Scientist: The target is an HTH arsR-type domain-containing protein from Sporocytophaga myxococcoides, with this sequence: MAITKRNEFQAHQVKISVLAKALAHPARVAIMELLAAKGPCLCGSIVNELPLSQSTISQHLKDLKEAGLIKGAIDGPRVYYSLDEEQFRLSKIFMDRFYNESFRAIENTKKVLQN

The starting design is a 71-residue minibinder: SPMTYEEQLEAAEEAADRLLARIGRNQARLAESSDPEERRRLKAQIASDIEQAELLKDRIGELNRLIREQQ

Here is the predicted structure of the unmutated complex.
Amino acid sequence: MAITKRNEFQAHQVKISVLAKALAHPARVAIMELLAAKGPCLCGSIVNELPLSQSTISQHLKDLKEAGLIKGAIDGPRVYYSLDEEQFRLSKIFMDRFYNESFRAIENTKKVLQN
Amino acid sequence: SPMTYEEQLEAAEEAADRLLARIGRNQARLAESSDPEERRRLKAQIASDIEQAELLKDRIGELNRLIREQQ
Repeated sequence: MAITKRNEFQAHQVKISVLAKALAHPARVAIMELLAAKGPCLCGSIVNELPLSQSTISQHLKDLKEAGLIKGAIDGPRVYYSLDEEQFRLSKIFMDRFYNESFRAIENTKKVLQN
Repeated sequence: SPMTYEEQLEAAEEAADRLLARIGRNQARLAESSDPEERRRLKAQIASDIEQAELLKDRIGELNRLIREQQ
């Protein structure tokens, strides 16, 4: 499993890395912002909003879904994409703790280096 | 005597770590489960645990700010 491949690192480090990799393309950020603003969308609706081909949008949707950041709901021949709100909230928890703990460590280092 | 902000922070971080680990285990169980009743129970538990983890995250952030202001 993917977590087993990275068992040399802590779970939060792996979670942050997966999130960062998924968001390492401006098109994927734009897709997520669109889904947050509009709710569930067909791929065609997303294609109409962005300056990218349908095949490129489809690949970005697959990448976001595999990272767990969006989900697809099947309705007959249609697939509606939406944010996975639970994963989005969880990702924020990991990122906020990363920043908070990092800034605390920075401040503690400053105190140790000061007399 | 009341706990210091640093002691409160340590306790909140430990609770958050336990909760995040439980979320991860239950997400792994959910990915492998085909039993509809088990899946429903795991989804509900994950959702509740995420809400609790958000509260702990906010408290941890507040405690970090308060500790910085003491300095």

Where do they meet?

Colleague: Along a helical stretch of the target from E86 to K111, where nonpolar L90, I93 and F94 lie among charged side chains. From the binder's first helix, L9, L20 and I23 rest against target R104, F94 and L90, respectively, while E13 and D17 form salt bridges. Its second helix contributes I50, against target E86 and R89, along with E54 and K57. All structures here, and all verdicts on binding, are computed rather than measured. Each trial is compared with the incumbent, the best design so far.

Scientist: The first trial combines L9M and D17N. Binder L9 lies against target R104, and D17 forms a salt bridge with target R97. What happens?

Colleague: The pair is predicted to bind worse, and no reliable bound arrangement emerges. Asparagine lacks the charge that attracts R97, a plausible cause, though L9M could contribute. The starting design stays.

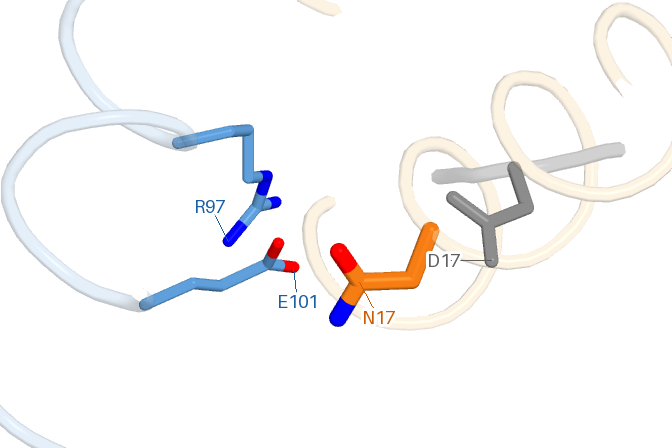
D17N is shown near target R97 and E101, with the old side chain gray, the new one orange and target residues blue. Each close-up shows one of several predicted models, with close polar atoms joined by dashes; only those that persist from model to model count as bonds in the text.

Scientist: What about D17I alone, replacing that same partner of target R97?

Colleague: It underperforms in silico and cannot be placed with confidence. Isoleucine offers arginine neither charge nor a side-chain hydrogen bond, so this suggests the salt bridge matters. D17 is retained.

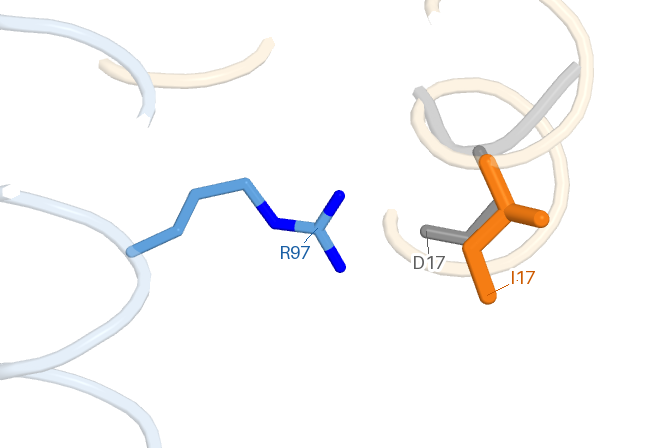
D17I is overlaid on the earlier design's pose beside target R97.

Scientist: On the binder's second helix, E54 contacts target I93 and makes a salt bridge with R89. How does E54K fare?

Colleague: Predicted binding is weaker, so it is dropped. The variant's placement is uncertain, but reversing the charge probably turns attraction to R89 into repulsion.

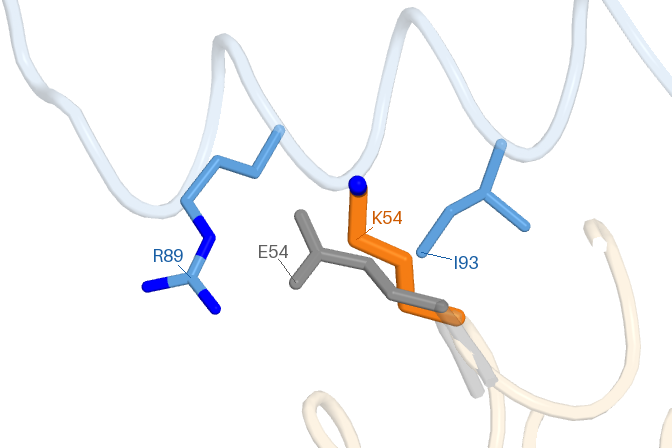
E54K is overlaid on the earlier design's pose beside target R89 and I93.

Scientist: Suppose that glutamate changes through E54D, together with A16G, where the binder's alanine grazes target R97?

Colleague: That is predicted to be damaging, with no dependable pose, and the incumbent stands. Aspartate keeps the charge but may be too short to reach R89 well, while glycine may loosen the first helix. Either could be responsible.

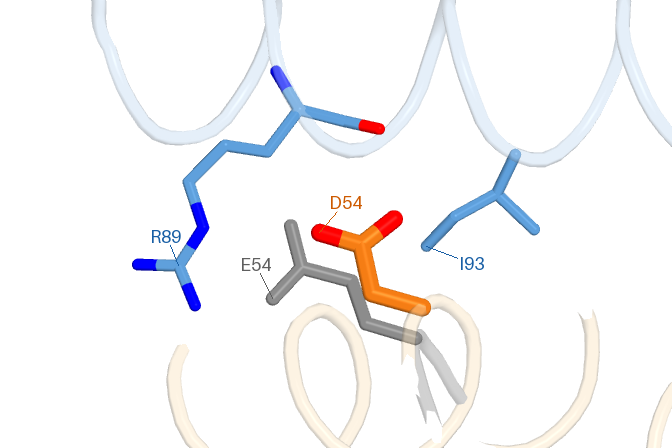
E54D appears with target R89 and I93, superimposed on the earlier design's pose.

Scientist: Next come E13S and A16Q. Binder E13 pairs with target R104 but also sits near the negative E101, while A16 only brushes R97.

Colleague: This design outperforms the start in silico and becomes the incumbent. S13 makes slight contact with target R97, and Q16 lies against that arginine and hydrogen-bonds to it. The new bond, relief of repulsion from E101, or both may outweigh the lost salt bridge.

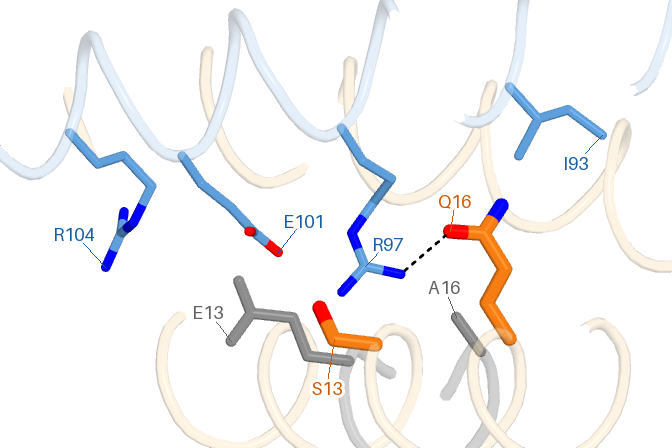
E13S and A16Q are shown with target I93, R97, E101 and R104.

Scientist: Further along the first helix, binder Q27 skims target Q87 and L90. What does Q27M do?

Colleague: Predicted binding is much weaker, and Q27 stays. No convincing complex emerges. The glutamine's light contacts don't explain so large a loss.

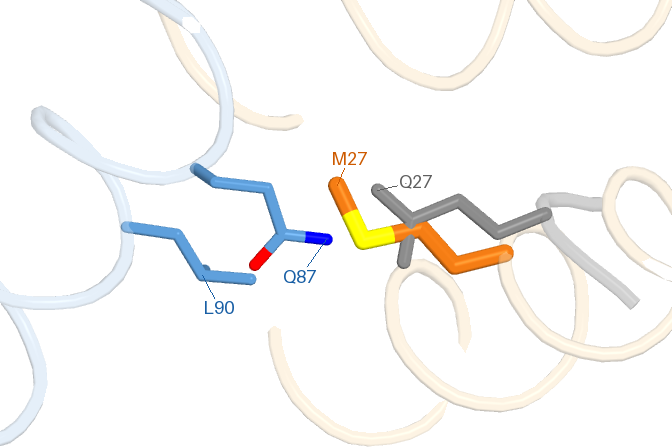
Q27M is shown beside target Q87 and L90.

Scientist: In the incumbent, K57 rests on target I93 and D96, close to the positive K92. And K57Q?

Colleague: It is predicted to be advantageous and is carried forward. Q57 keeps the D96 contact, although the I93 contact goes, as does binder Q16's hydrogen bond to target R97. Removing a positive charge beside K92 is the likely benefit.

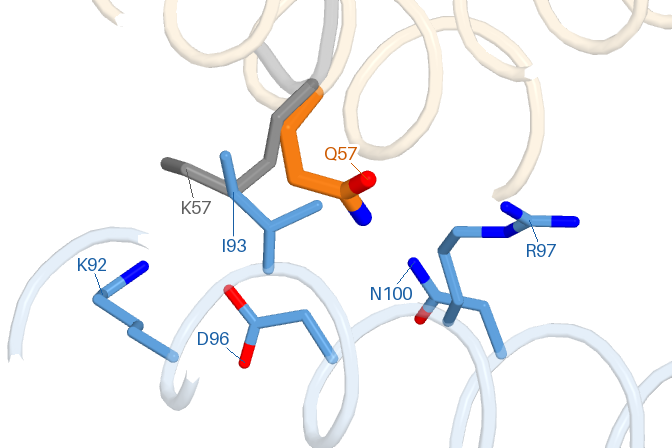
K57Q is shown among target K92, I93, D96, R97 and N100.

Scientist: How about L9F with G61I? Binder L9 leans on target R104, and G61, in the second helix, just reaches target N100.

Colleague: They are predicted to be tolerated, with no clear gain, so neither is kept. F9 lies against R104 as leucine does, and I61 finds no lasting contact. The added bulk seems to offer the target little.

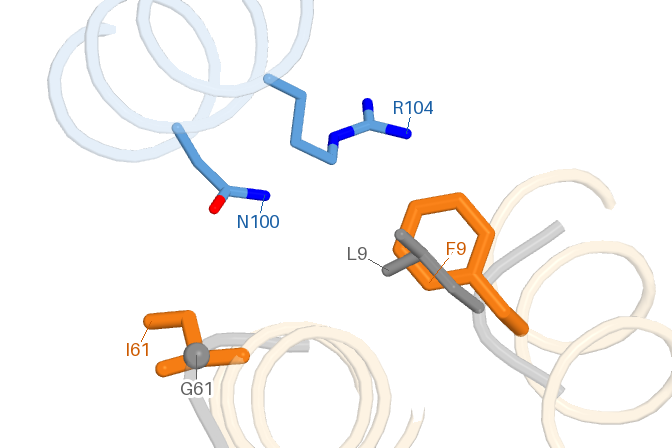
L9F and G61I are shown with target N100 and R104.

Scientist: Take A47P and E54Q, both in the second helix. A47 lightly touches target E86, and E54 has its R89 salt bridge and I93 contact.

Colleague: The combination is predicted to bind worse and is set aside. P47 still brushes E86, while Q54 has only a hydrogen bond to R89 in place of the salt bridge and packing. That fits a preference for glutamate, but proline may also distort the helix.

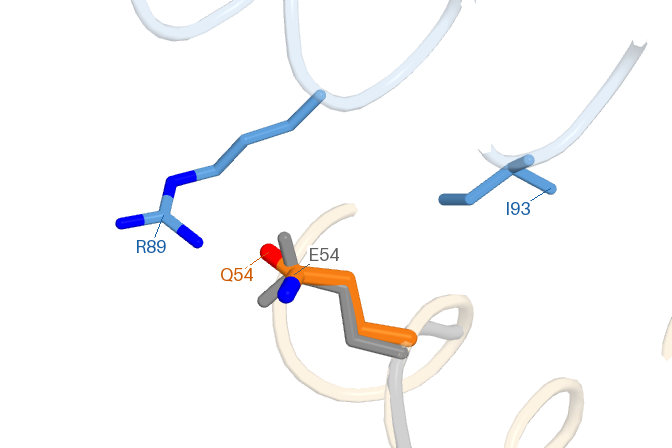
E54Q is shown beside target R89 and I93.

Scientist: Binder S13 now has no consistent target contact, and G61 grazes target N100. What comes of S13I with G61A?

Colleague: Predicted binding is stronger, making this the incumbent. I13 lightly touches target R97 and E101, A61 has no stable partner, and binder Q16 regains its hydrogen bond to R97. Both replacements generally suit helices better than the residues they replace, so they may steady the binder, but neither can be credited alone.

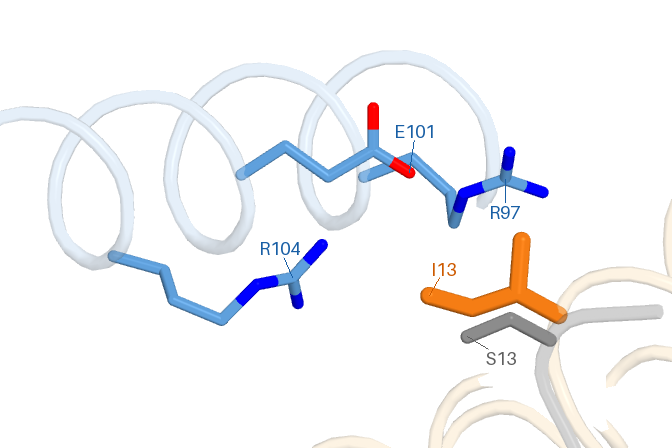
S13I is shown with target R97, E101 and R104.

Scientist: And L55K, at a second-helix leucine with no persistent target contact?

Colleague: Predicted binding is essentially unchanged, and L55 stays. Lysine doesn't engage the target either, which probably explains why its charge matters so little.

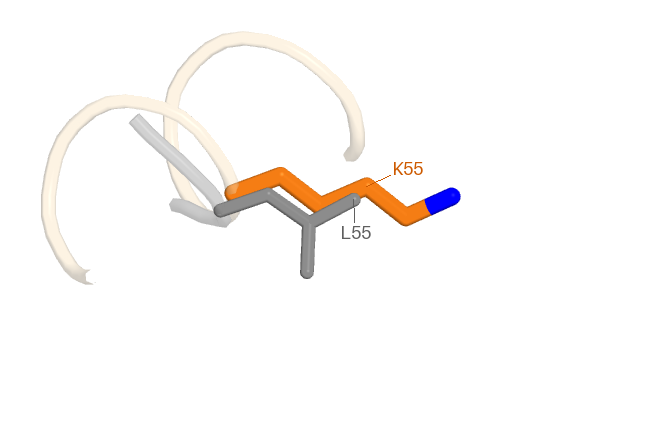
L55K is shown with no target residue close enough to draw.

Scientist: Binder L20 now nestles against target I93 and F94, while I46 skims target E86. What about L20K with I46E?

Colleague: That design underperforms badly in silico, has no trustworthy pose and is discarded. Lysine would put a charge against a nonpolar patch, where shedding water is costly, and glutamate could repel E86. Their shares of the loss can't be separated.

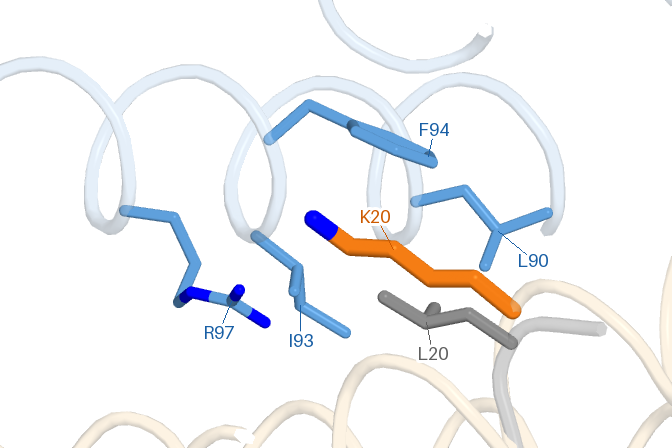
L20K is overlaid on the earlier design's pose with target L90, I93, F94 and R97.

Scientist: Suppose that leucine changes through L20W, while Q16Y replaces the glutamine that hydrogen-bonds to target R97?

Colleague: Together they are predicted to be severely damaging, so the incumbent holds. The bound geometry is unresolved, but the large rings may crowd the surface around I93, F94 and R97, and tyrosine may not reproduce glutamine's bond.

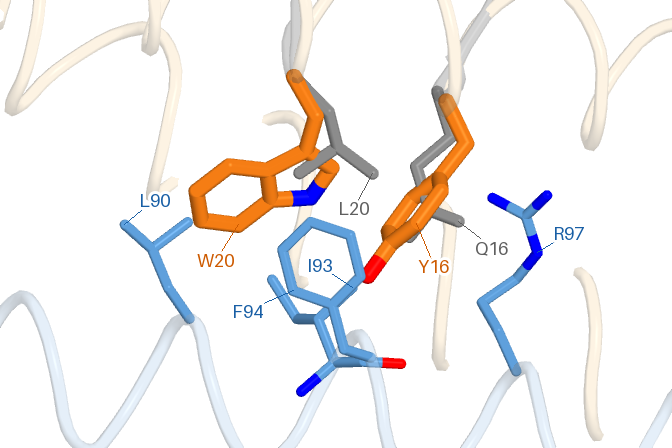
L20W and Q16Y are superimposed on the earlier design's pose with target L90, I93, F94 and R97.

Scientist: Next are I13L and E51A. Binder I13 brushes target R97 and E101, and E51 has only a glancing contact with target R89.

Colleague: The variant performs about equally in silico and isn't adopted. L13 sits more fully against R97 and E101, while A51 still grazes R89. Position 13 apparently accepts either aliphatic side chain, and the charge at 51 seems dispensable.

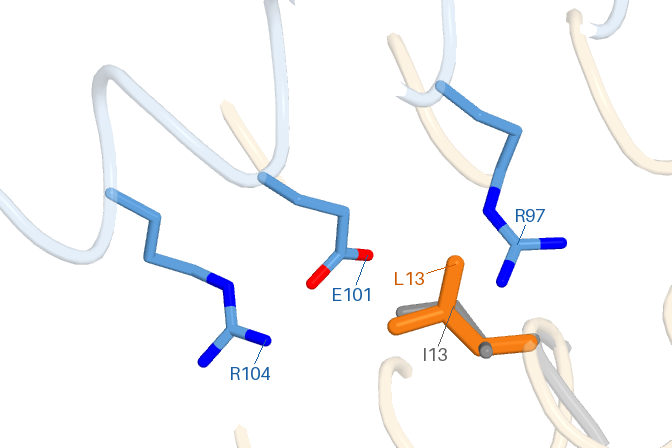
I13L is shown with target R97, E101 and R104.

Scientist: What if E51D is paired with I23S, where the binder's isoleucine rests against target L90?

Colleague: Predicted binding is weaker, and both mutations are left behind. D51 gains a salt bridge to target R89, but S23 hardly reaches L90. The lost nonpolar packing probably costs more than the new charge pair returns.

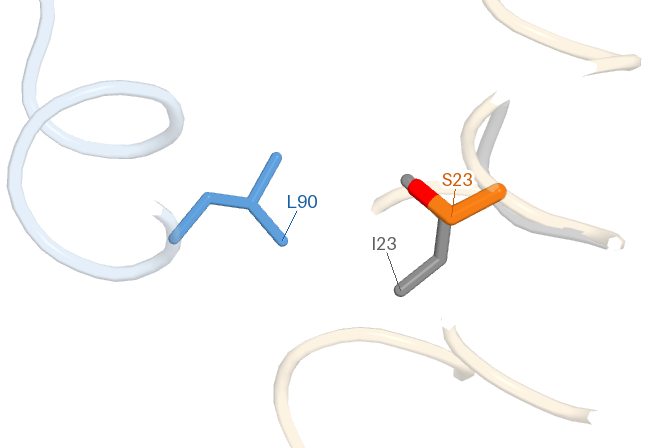
I23S is shown beside target L90.

Scientist: Binder Q57 contacts target D96, and Q71, in the terminal loop, just touches target K111. How do Q57D and Q71R fare?

Colleague: The pair is predicted to bind better and becomes the incumbent. D57 forms a salt bridge with target K92 and lies against I93 and D96. Like charges also come close, D57 near D96 and R71 near K111. The K92 bridge plausibly outweighs them, consistent with the earlier gain from removing lysine at 57, though Q57D isn't isolated here.

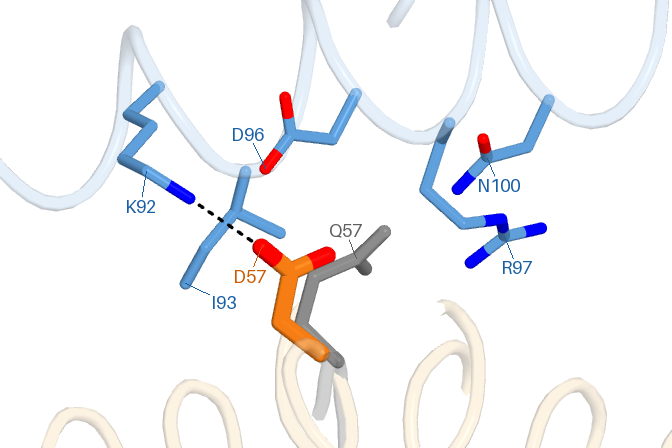
Q57D is shown among target K92, I93, D96, R97 and N100.

Scientist: Consider Q16D with A53F. Binder Q16 lies along target R97 and hydrogen-bonds to it, and A53 grazes target I93.

Colleague: This variant is predicted to bind far worse, with no reliable placement, and is not kept. Aspartate's charge should suit arginine, but it may lack glutamine's reach or repel the neighbouring binder D17. Phenylalanine may also be too large for the space beside I93.

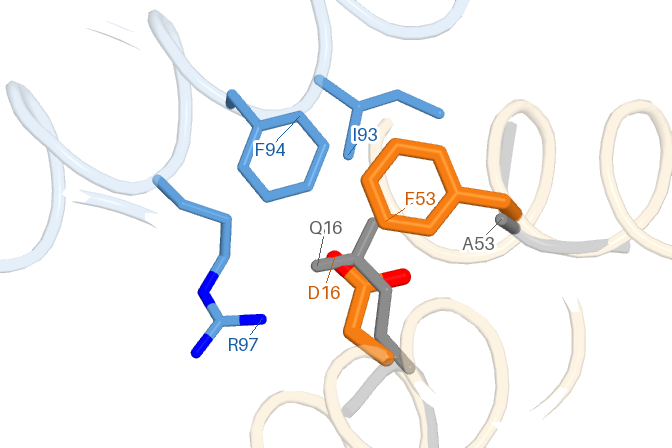
Q16D and A53F are overlaid on the earlier design's pose with target I93, F94 and R97.

Scientist: Which design is best overall?

Colleague: The incumbent carrying E13I, A16Q, K57D, G61A and Q71R relative to the start. It is predicted to bind far better than the starting design, and its interface is modelled with confidence. Its sequence is: SPMTYEEQLEAAIEAQDRLLARIGRNQARLAESSDPEERRRLKAQIASDIEQAELLDDRIAELNRLIREQR

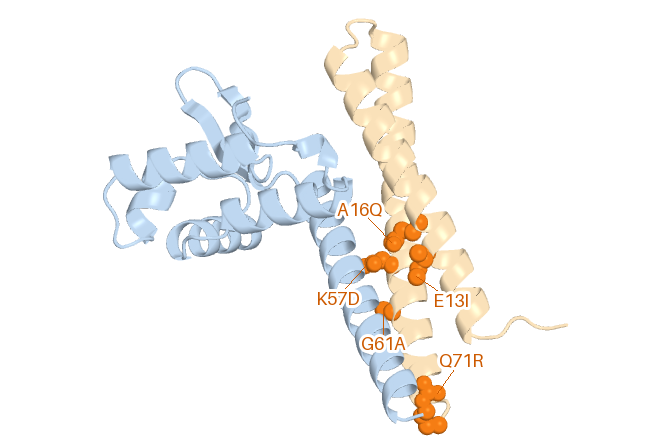
The whole final complex is shown with the target pale blue, the binder pale orange and side chains that differ from the start as orange spheres.

Scientist: So what does this target want from a binder?

Colleague: The predictions favor a nonpolar centre built from medium-sized aliphatic side chains: binder L20 against target I93 and F94, I23 against L90, and I50 against E86, R89 and L90, although no trial varies I50. Around that centre, they favor acids facing the target's positive residues, with binder D17 meeting R97, E54 meeting R89 and D57 meeting K92. Glutamine at binder position 16 adds packing and a hydrogen bond to R97.

There is more freedom elsewhere on the binder. Leucine or phenylalanine at 9 can cover target R104, isoleucine or leucine suits 13, and 55 accepts lysine.

The predictions argue against replacing binder D17 or E54, putting a positive charge opposite target K92, or exchanging binder Q27 for methionine. With less certainty, because the mutations come in pairs, they also discourage a charge or a bulky ring at binder position 20, a small polar residue at 23, a large one at 53, and glycine or proline within the helices. They favor adding charge pairs where the side chain can reach its partner and the nonpolar centre stays intact.